# Editing a nanobody against a DUF3081 domain-containing protein

The target, a DUF3081 domain-containing protein: MKHTLLRIANELNELILHSDARIECQFARHNDETFTVYLLHFDDRYELCISHLSISTNYSDEEAQEIYEQMKRVIAGEELINE

The starting nanobody, numbered sequentially along its chain: QVQLQESGGGLVQAGGSLRLSCAASGSIRRILEAGWYRQAPGKQRELVAHSEGPRSTEYADSVKGRFTISRDNAKNTVYLQMNSLKPEDTAVYYCNARIFGRNRESQDYWGQGTQVTVSS

This is the structural model for those sequences.
Amino acid sequence: MKHTLLRIANELNELILHSDARIECQFARHNDETFTVYLLHFDDRYELCISHLSISTNYSDEEAQEIYEQMKRVIAGEELINE
Amino acid sequence: QVQLQESGGGLVQAGGSLRLSCAASGSIRRILEAGWYRQAPGKQRELVAHSEGPRSTEYADSVKGRFTISRDNAKNTVYLQMNSLKPEDTAVYYCNARIFGRNRESQDYWGQGTQVTVSS
């Protein structure tokens, strides 16, 4: 999962560079085995003008891929994050 | 900058319920993830519940079906609903959260803890 998560983070950063969406991507190490990618989306349509998605190294490949596909749609401006 | 404060602990009889609250205060933009941990005397702190959102929630096996973690993002508050309490649940309960601050930095914070005591 660690190098899969690194690949996802790199792809997200590339997508963010080509998007008009207000996005911040954070890659955080919590310990030797646990890493998380956070996608923060700033948009006035959210009640508090911010929402986020995350993928952690303890997620299954299926969960990670599903959230990654959602992240791509958010970056592309196709949907908001459901809270 | 940011402080986490637990409340709602106390003394309760076995079979009872408590609701713990963890209020985050200070320069906060967003709680990214949050969890509850507990520590009984002479034991290591253990995970009770952790949440990164409605779709990603984890519970210790010993509390599954009895405890529920939730949050209110508008109030920057995390909750732990504890039902069917047992004497084995007696511990100090700590809130932990990773918070995105107004300085655009994310950091982990711990609360001071709240005592839960379950009598038989």
């Amino acid at each position: 999962m660690k190098h899969t998560l690194l690949r996802i983070a790199n792809e997200l950063n590339e997508l963010i560079l080509h998007s008009d969406a207000r996005i911040e991507c954070q890659f955080a190490r919590h310990n030797d085995e646990t890493f998380t990618v956070y996608l923060l989306h700033f948009d006035d349509r959210y009640e508090l003008c911010i929402s986020h998605l995350s993928i952690s190294t303890n997620y299954s490949d299926e969960e990670a891929q599903e959230i990654y596909e959602q992240m791509k749609r958010v970056i592309a401006g196709e949907e908001l994050i459901n809270e | 900058q940011v402080q986490l404060q637990e409340s709602g602990g106390g003394l309760v009889q076995a079979g009872g319920s408590l609701r713990l609250s963890c209020a985050a205060s200070g320069s906060i933009r967003r709680i990214l993830e949050a969890g509850w941990y507990r520590q009984a005397p002479g034991k290591q702190r253990e995970l009770v519940a952790h949440s990164e959102g409605p779709r990603s929630t984890e519970y210790a096996d010993s509390v599954k079906g009895r405890f529920t973690i939730s949050r209110d993002n508008a109030k920057n508050t995390v909750y732990l609903q504890m039902n069917s309490l047992k004497p084995e649940d007696t511990a100090v309960y700590y809130c932990n959260a990773r918070i995105f601050g107004r300085n655009r930095e994310s950091q982990d914070y711990w609360g001071q803890g709240t005592q839960v005591t379950v009598s038989s």

Every structure and effect described here is a model's prediction, plausible but untested by experiment.

## 1. Positions 32, 98 and 106

Q: What happens with phenylalanine in place of the binder's Leu32, lysine in place of Arg98 and threonine in place of Ser106?

A: Computed binding goes down sharply. Originally, Leu32 in CDR1 rests against the target's Tyr38, Leu40 and His52. In CDR3, Arg98 lies against target His30 and Tyr38, and Ser106 hydrogen-bonds to target Gln26. The candidate cannot be placed reliably, so no single edit can be blamed. The starting design remains the incumbent.

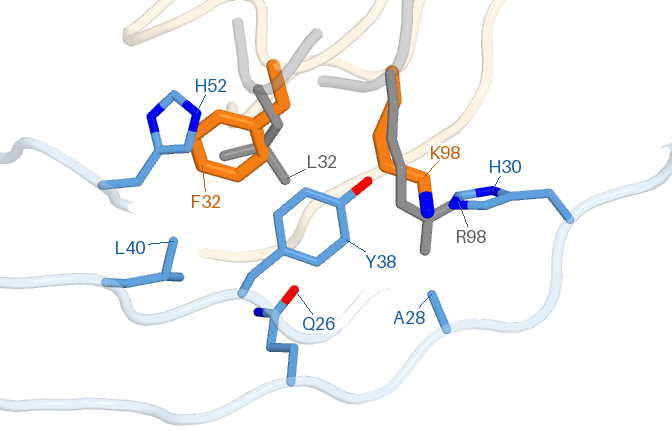
Phe32 and Lys98 near target Tyr38, Leu40 and His52, with old side chains gray, new ones orange and target residues blue. Each close-up shows one of several predicted models, with close polar atoms joined by dashes; a bond that most other predictions lack is treated as absent in the text.

## 2. Position 98

Q: How does asparagine in place of Arg98 fare?

A: Predicted affinity falls, and the edit is dropped. Asn98 still touches target Tyr38 but loses His30, while the binder's Arg29 and Leu32 lose contacts too. Asparagine is probably too short to cover this part of the target's strands.

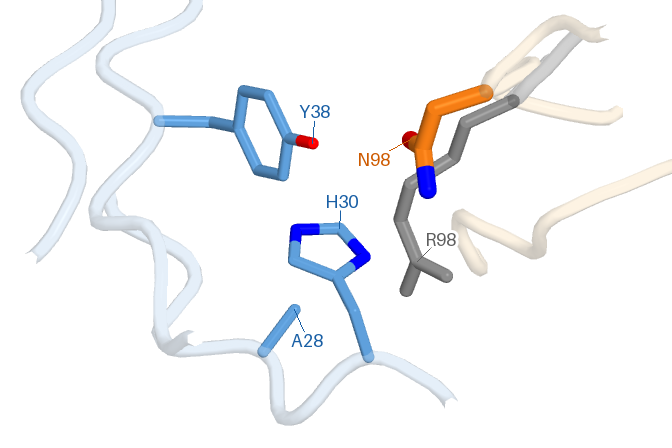
Asparagine in place of Arg98, with target His30 and Tyr38.

## 3. Position 100

Q: What about tyrosine in place of Phe100, in CDR3?

A: It outperforms in silico and becomes the incumbent. The ring keeps its hydrophobic bed of target Leu40, Phe42 and Ile50, and now also touches and hydrogen-bonds to target Glu24. Adding a hydroxyl without sacrificing packing plausibly explains the gain. Elsewhere, binder Arg29 meets target Ile50, and binder Glu52 hydrogen-bonds to target Ser56.

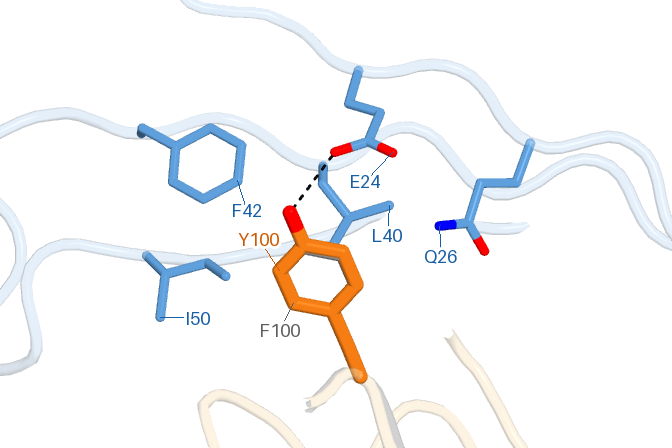
Tyrosine in place of Phe100, with target Glu24, Leu40, Phe42 and Ile50.

## 4. Positions 55, 100 and 104

Q: What comes of lysine in place of Arg55, phenylalanine in place of Tyr100 and histidine in place of Arg104?

A: Predicted binding is essentially unchanged, so the incumbent stays. Phe100 gives up the hydrogen bond to target Glu24, but His104 makes one where arginine only grazed. In CDR2, Lys55 trades a faint contact with target Glu63 for a salt bridge to Glu66. Gains and losses may cancel.

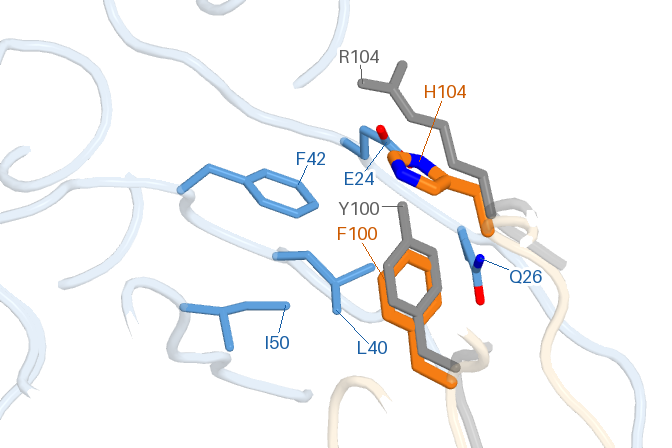
Phe100 and His104, with target Glu24, Gln26 and Phe42.

## 5. Positions 30 and 104

Q: Suppose we put proline in place of Arg30 and asparagine in place of Arg104?

A: Predicted affinity falls steeply, and no dependable pose emerges. In the incumbent, Arg30 of CDR1 hydrogen-bonds to the target's Ile50 backbone and His52 and forms a salt bridge with Glu83. Proline can do none of this, and binder Arg104 hardly touches the target, so position 30 is the likelier cause.

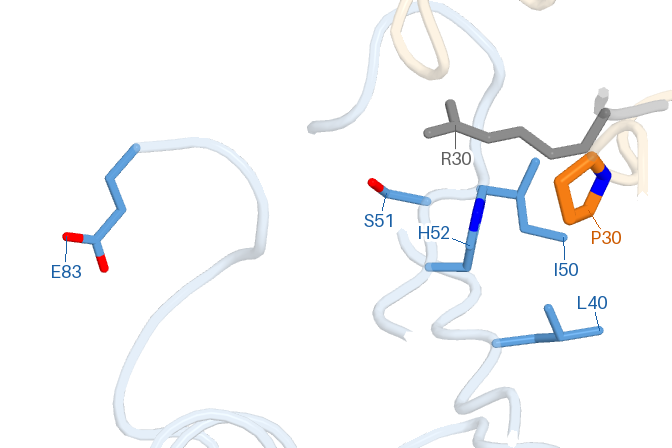
Proline in place of Arg30, with target Ile50, His52 and Glu83.

## 6. Positions 30 and 100

Q: And leucine in place of Arg30, with phenylalanine in place of Tyr100?

A: The candidate is far inferior by the score. Leu30 lies against target Ile50, Ser51 and His52 but supplies neither hydrogen bonds nor charge. Phe100 loses target Glu24, a loss tolerated in candidate 4, which suggests that arginine's polar tip matters more.

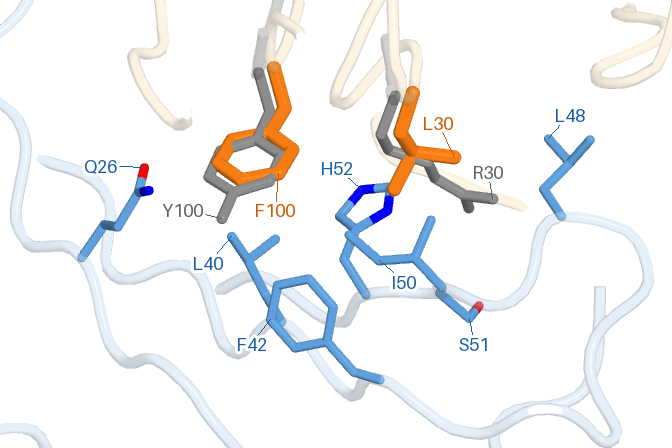
Leu30 and Phe100, with target Phe42, Ile50, Ser51 and His52.

## 7. Position 28

Q: What does valine in place of Ile28, in CDR1, do?

A: Computed binding goes down. Neither side chain holds a lasting contact with the target, so direct contacts offer no explanation. Neighboring Arg29 does lose target Ile50, perhaps through a shift in the loop.

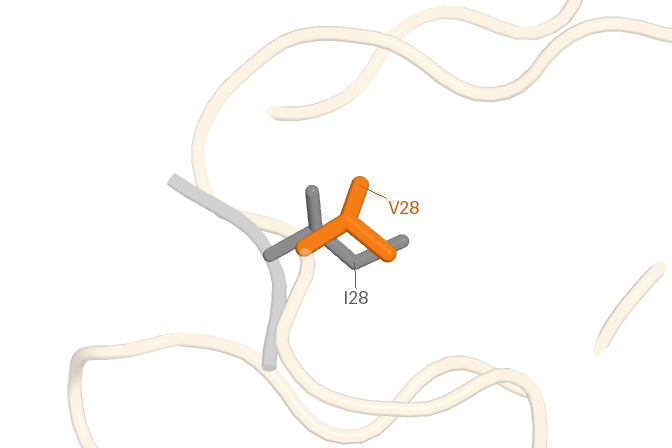
Valine in place of Ile28, with no target residue close enough to draw.

## 8. Positions 100, 104 and 106

Q: What follows from aspartate in place of Tyr100, serine in place of Arg104 and isoleucine in place of Ser106?

A: Predicted binding is greatly reduced, and the model finds no trustworthy pose. Aspartate would bring negative charge to a hydrophobic patch beside target Glu24, and isoleucine lacks the hydroxyl that serine offers target Gln26. Either could hurt, as could the edit at 104.

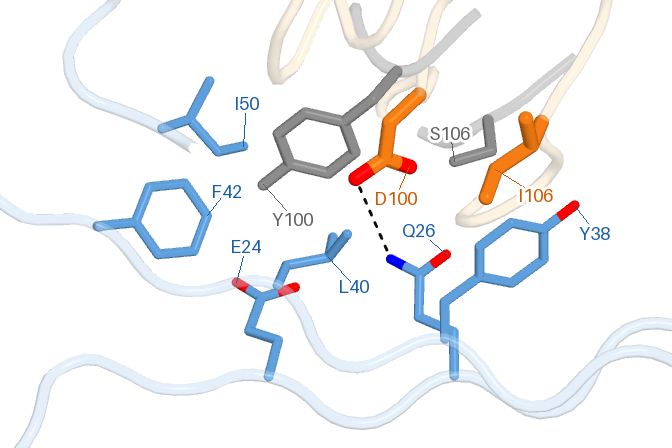
Asp100 and Ile106, with target Glu24, Gln26, Leu40 and Phe42.

## 9. Positions 29 and 56

Q: How about lysine in place of Arg29 and threonine in place of Ser56?

A: This pair underperforms in silico. Thr56 in CDR2 preserves serine's hydrogen bond and packing with target Tyr59, whereas Lys29 only brushes target Ile50, on which arginine rests. The contacts point to position 29, where charge alone seems insufficient.

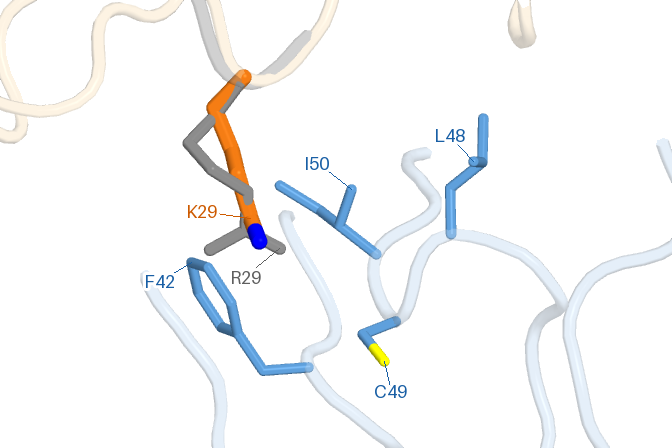
Lysine in place of Arg29, with target Phe42, Leu48 and Ile50.

## 10. Positions 52 and 54

Q: What if CDR2 takes glycine in place of both Glu52 and Pro54?

A: Computed binding holds about level, and the incumbent is kept. Glu52's hydrogen bonds to target Ser56 and Tyr59 vanish, while Pro54 has little contact to lose. The backbone of binder Gly53 now bonds to target Ser54, so a more flexible loop may be compensating.

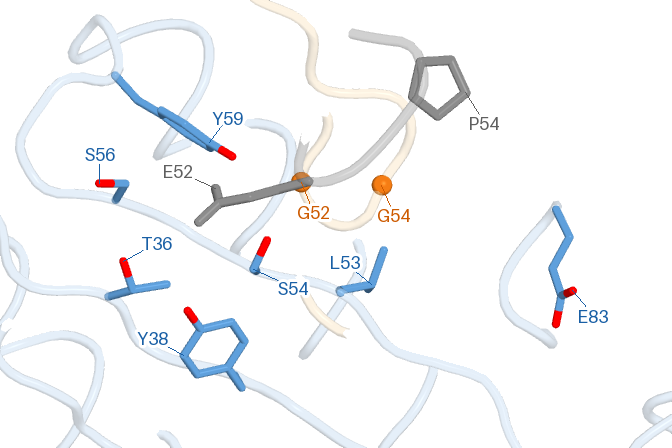
Gly52 and Gly54, with target Ser54, Ser56 and Tyr59.

## 11. Positions 33 and 100

Q: Where do leucine in place of Glu33 and arginine in place of Tyr100 lead?

A: Predicted affinity falls a long way, with no reliable placement on the target. Leucine cannot make the hydrogen bond from CDR1's Glu33 to target Tyr38, and arginine puts a charge where a ring covers hydrophobic residues. Their effects cannot be separated.

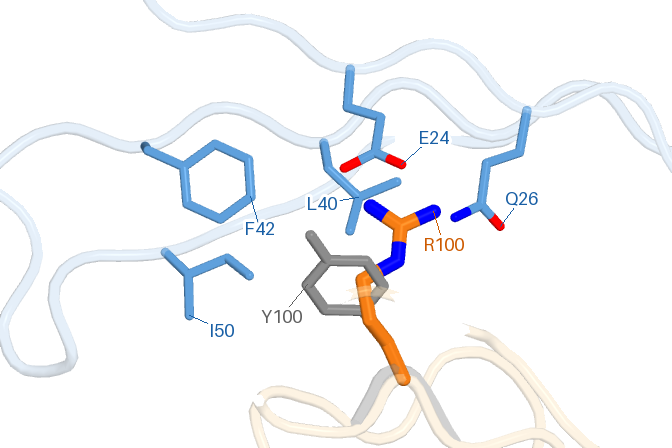
Arginine in place of Tyr100, laid onto the earlier design's pose, with target Glu24, Leu40, Phe42 and Ile50.

## 12. Position 33

Q: What is the effect of tyrosine in place of Glu33?

A: Predicted binding is reduced. The ring settles against target His30, but the hydrogen bond to target Tyr38 is gone. The new packing apparently does not repay the loss of a well-placed carboxylate.

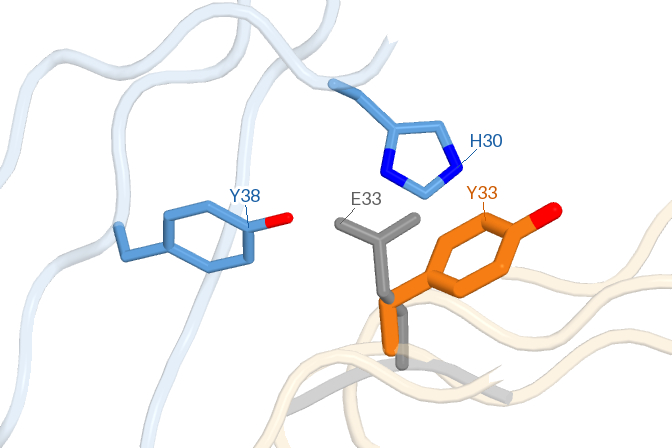
Tyrosine in place of Glu33, with target His30 and Tyr38.

## 13. Position 106

Q: How does glutamine in place of Ser106 compare?

A: It is inferior by the score. Gln106 keeps the hydrogen bond to target Gln26 and adds packing on Gln26 and Tyr38. However, binder Arg98 loses target Tyr38 and binder Arg29 loses target Ile50. The longer side chain may gain its contacts at the expense of others.

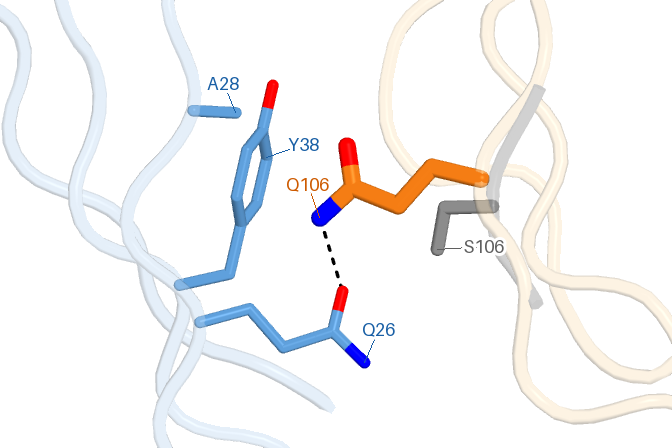
Glutamine in place of Ser106, with target Gln26 and Tyr38.

## 14. Positions 56, 100 and 106

Q: What about threonine in place of Ser56, leucine in place of Tyr100 and glycine in place of Ser106?

A: Computed binding goes down heavily. Thr56 retains target Tyr59, but Leu100 only skims target Leu40 and Ile50, and Gly106 loses the hydrogen bond to target Gln26. This suggests that position 100 needs a ring's breadth as well as hydrophobicity, though glycine may share the blame.

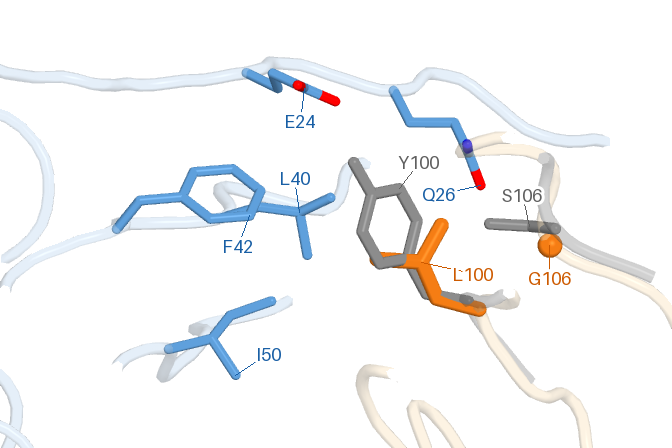
Leu100 and Gly106, with target Gln26, Leu40, Phe42 and Ile50.

## 15. Positions 56, 98 and 100

Q: What results from histidine in place of Ser56, tyrosine in place of Arg98 and phenylalanine in place of Tyr100?

A: Predicted affinity rises, and all three edits enter the incumbent. Tyr98 spans target His30 and Tyr38, where the outgoing arginine touches only Tyr38. Phe100 loses its hydrogen bond to target Glu24 but adds packing on Gln26. His56 stays against target Tyr59 without serine's hydrogen bond. Broader ring packing may be responsible, though no edit is isolated.

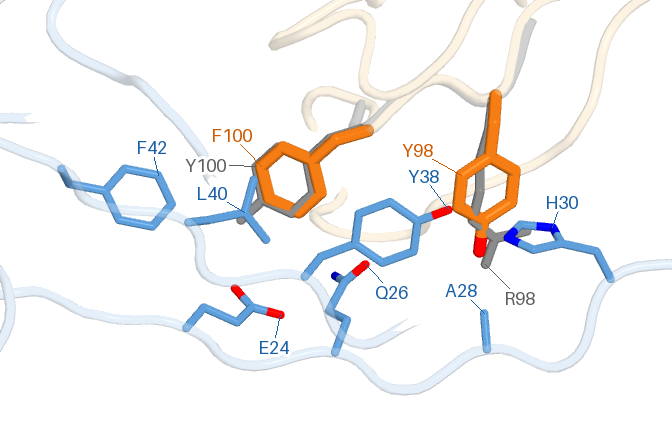
Tyr98 and Phe100, with target Gln26, His30, Tyr38, Leu40 and Phe42.

## 16. Positions 33, 56 and 104

Q: Now what of isoleucine in place of Glu33, tyrosine in place of His56 and leucine in place of Arg104?

A: The candidate underperforms by a wide margin in silico. Tyr56 keeps target Tyr59 and adds a hydrogen bond to Asn58. But Ile33 touches target Tyr38 without hydrogen-bonding, and Leu104 forfeits the salt bridge that the incumbent's arginine makes with target Glu24. These polar losses probably outweigh the gain.

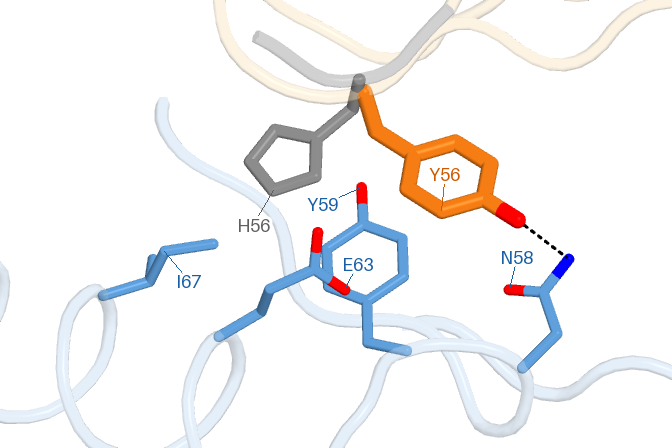
Tyrosine in place of His56, with target Asn58, Tyr59 and Glu63.

## 17. Positions 98, 104 and 108

Q: What happens with asparagine in place of Tyr98, serine in place of Arg104 and glutamine in place of Asp108?

A: Predicted binding is much reduced. Asn98 hydrogen-bonds to target Tyr38 but gives up the ring's packing there and on His30. Ser104 loses the salt bridge to target Glu24, while position 108 in CDR3 scarcely reaches target His30 either way. The shortened side chains at 98 and 104 are the likely causes.

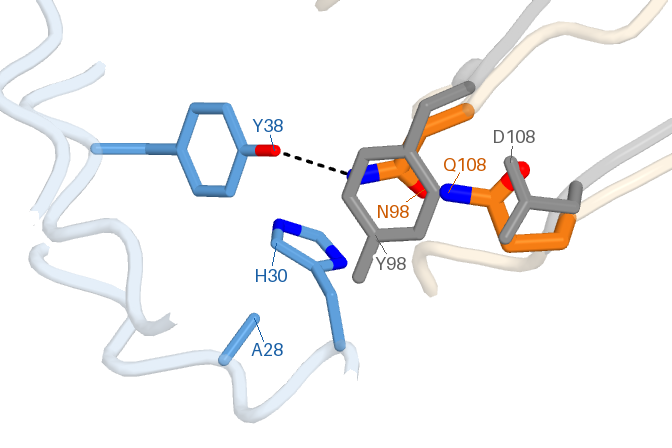
Asn98 and Gln108, with target Ala28, His30 and Tyr38.

## 18. Positions 28 and 104

Q: How do valine in place of Ile28 and histidine in place of Arg104 fare together?

A: Computed binding goes up, and both edits join the incumbent. His104 replaces the salt bridge to target Glu24 with a hydrogen bond, lies against Glu24 and Phe42, and bonds through its backbone to Gln26. Val28 still makes no lasting contact and is unfavorable alone in candidate 7, so histidine is the likelier contributor, though it is never tested alone.

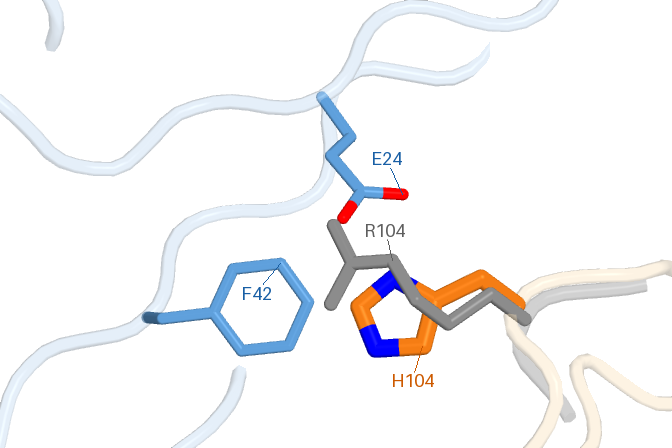
Histidine in place of Arg104, with target Glu24 and Phe42.

## What this target wants from a binder

Candidate 18 is the best overall, with a confidently modelled interface and predicted binding far above the start. It carries Val28, His56, Tyr98 and His104, with position 100 back at phenylalanine.

Its sequence: QVQLQESGGGLVQAGGSLRLSCAASGSVRRILEAGWYRQAPGKQRELVAHSEGPRHTEYADSVKGRFTISRDNAKNTVYLQMNSLKPEDTAVYYCNAYIFGRNHESQDYWGQGTQVTVSS

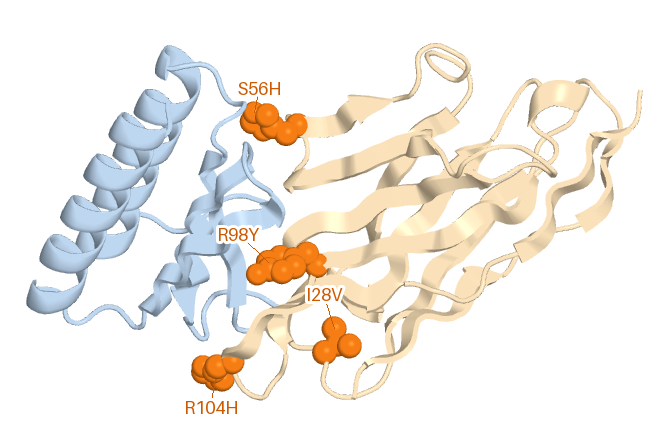
The final complex, with the target pale blue, the binder pale orange and side chains that differ from the start as orange spheres.

The predictions favor aromatic rings in CDR3 laid across the target's strands: phenylalanine or tyrosine at binder position 100, over target Leu40, Phe42 and Ile50, and tyrosine at 98, over target His30 and Tyr38. Beside them, they favor a hydrogen-bond donor such as histidine at 104 for target Glu24, and a small serine at 106 for target Gln26.

In CDR1, they favor keeping Arg29 against target Ile50, Arg30 for target His52 and Glu83, Leu32 against target Tyr38 and His52, and Glu33 for its hydrogen bond to target Tyr38. CDR2 appears more tolerant, though the final design uses Glu52 and His56 against target Tyr59, and Arg55 to pair with target Glu66.

The predictions disfavor nonpolar replacements at binder positions 30 and 33, asparagine at 98, non-aromatic residues at 100 and extra bulk at 106. Much of that evidence comes from combined edits, so the patterns are firmer than the verdict on any one residue.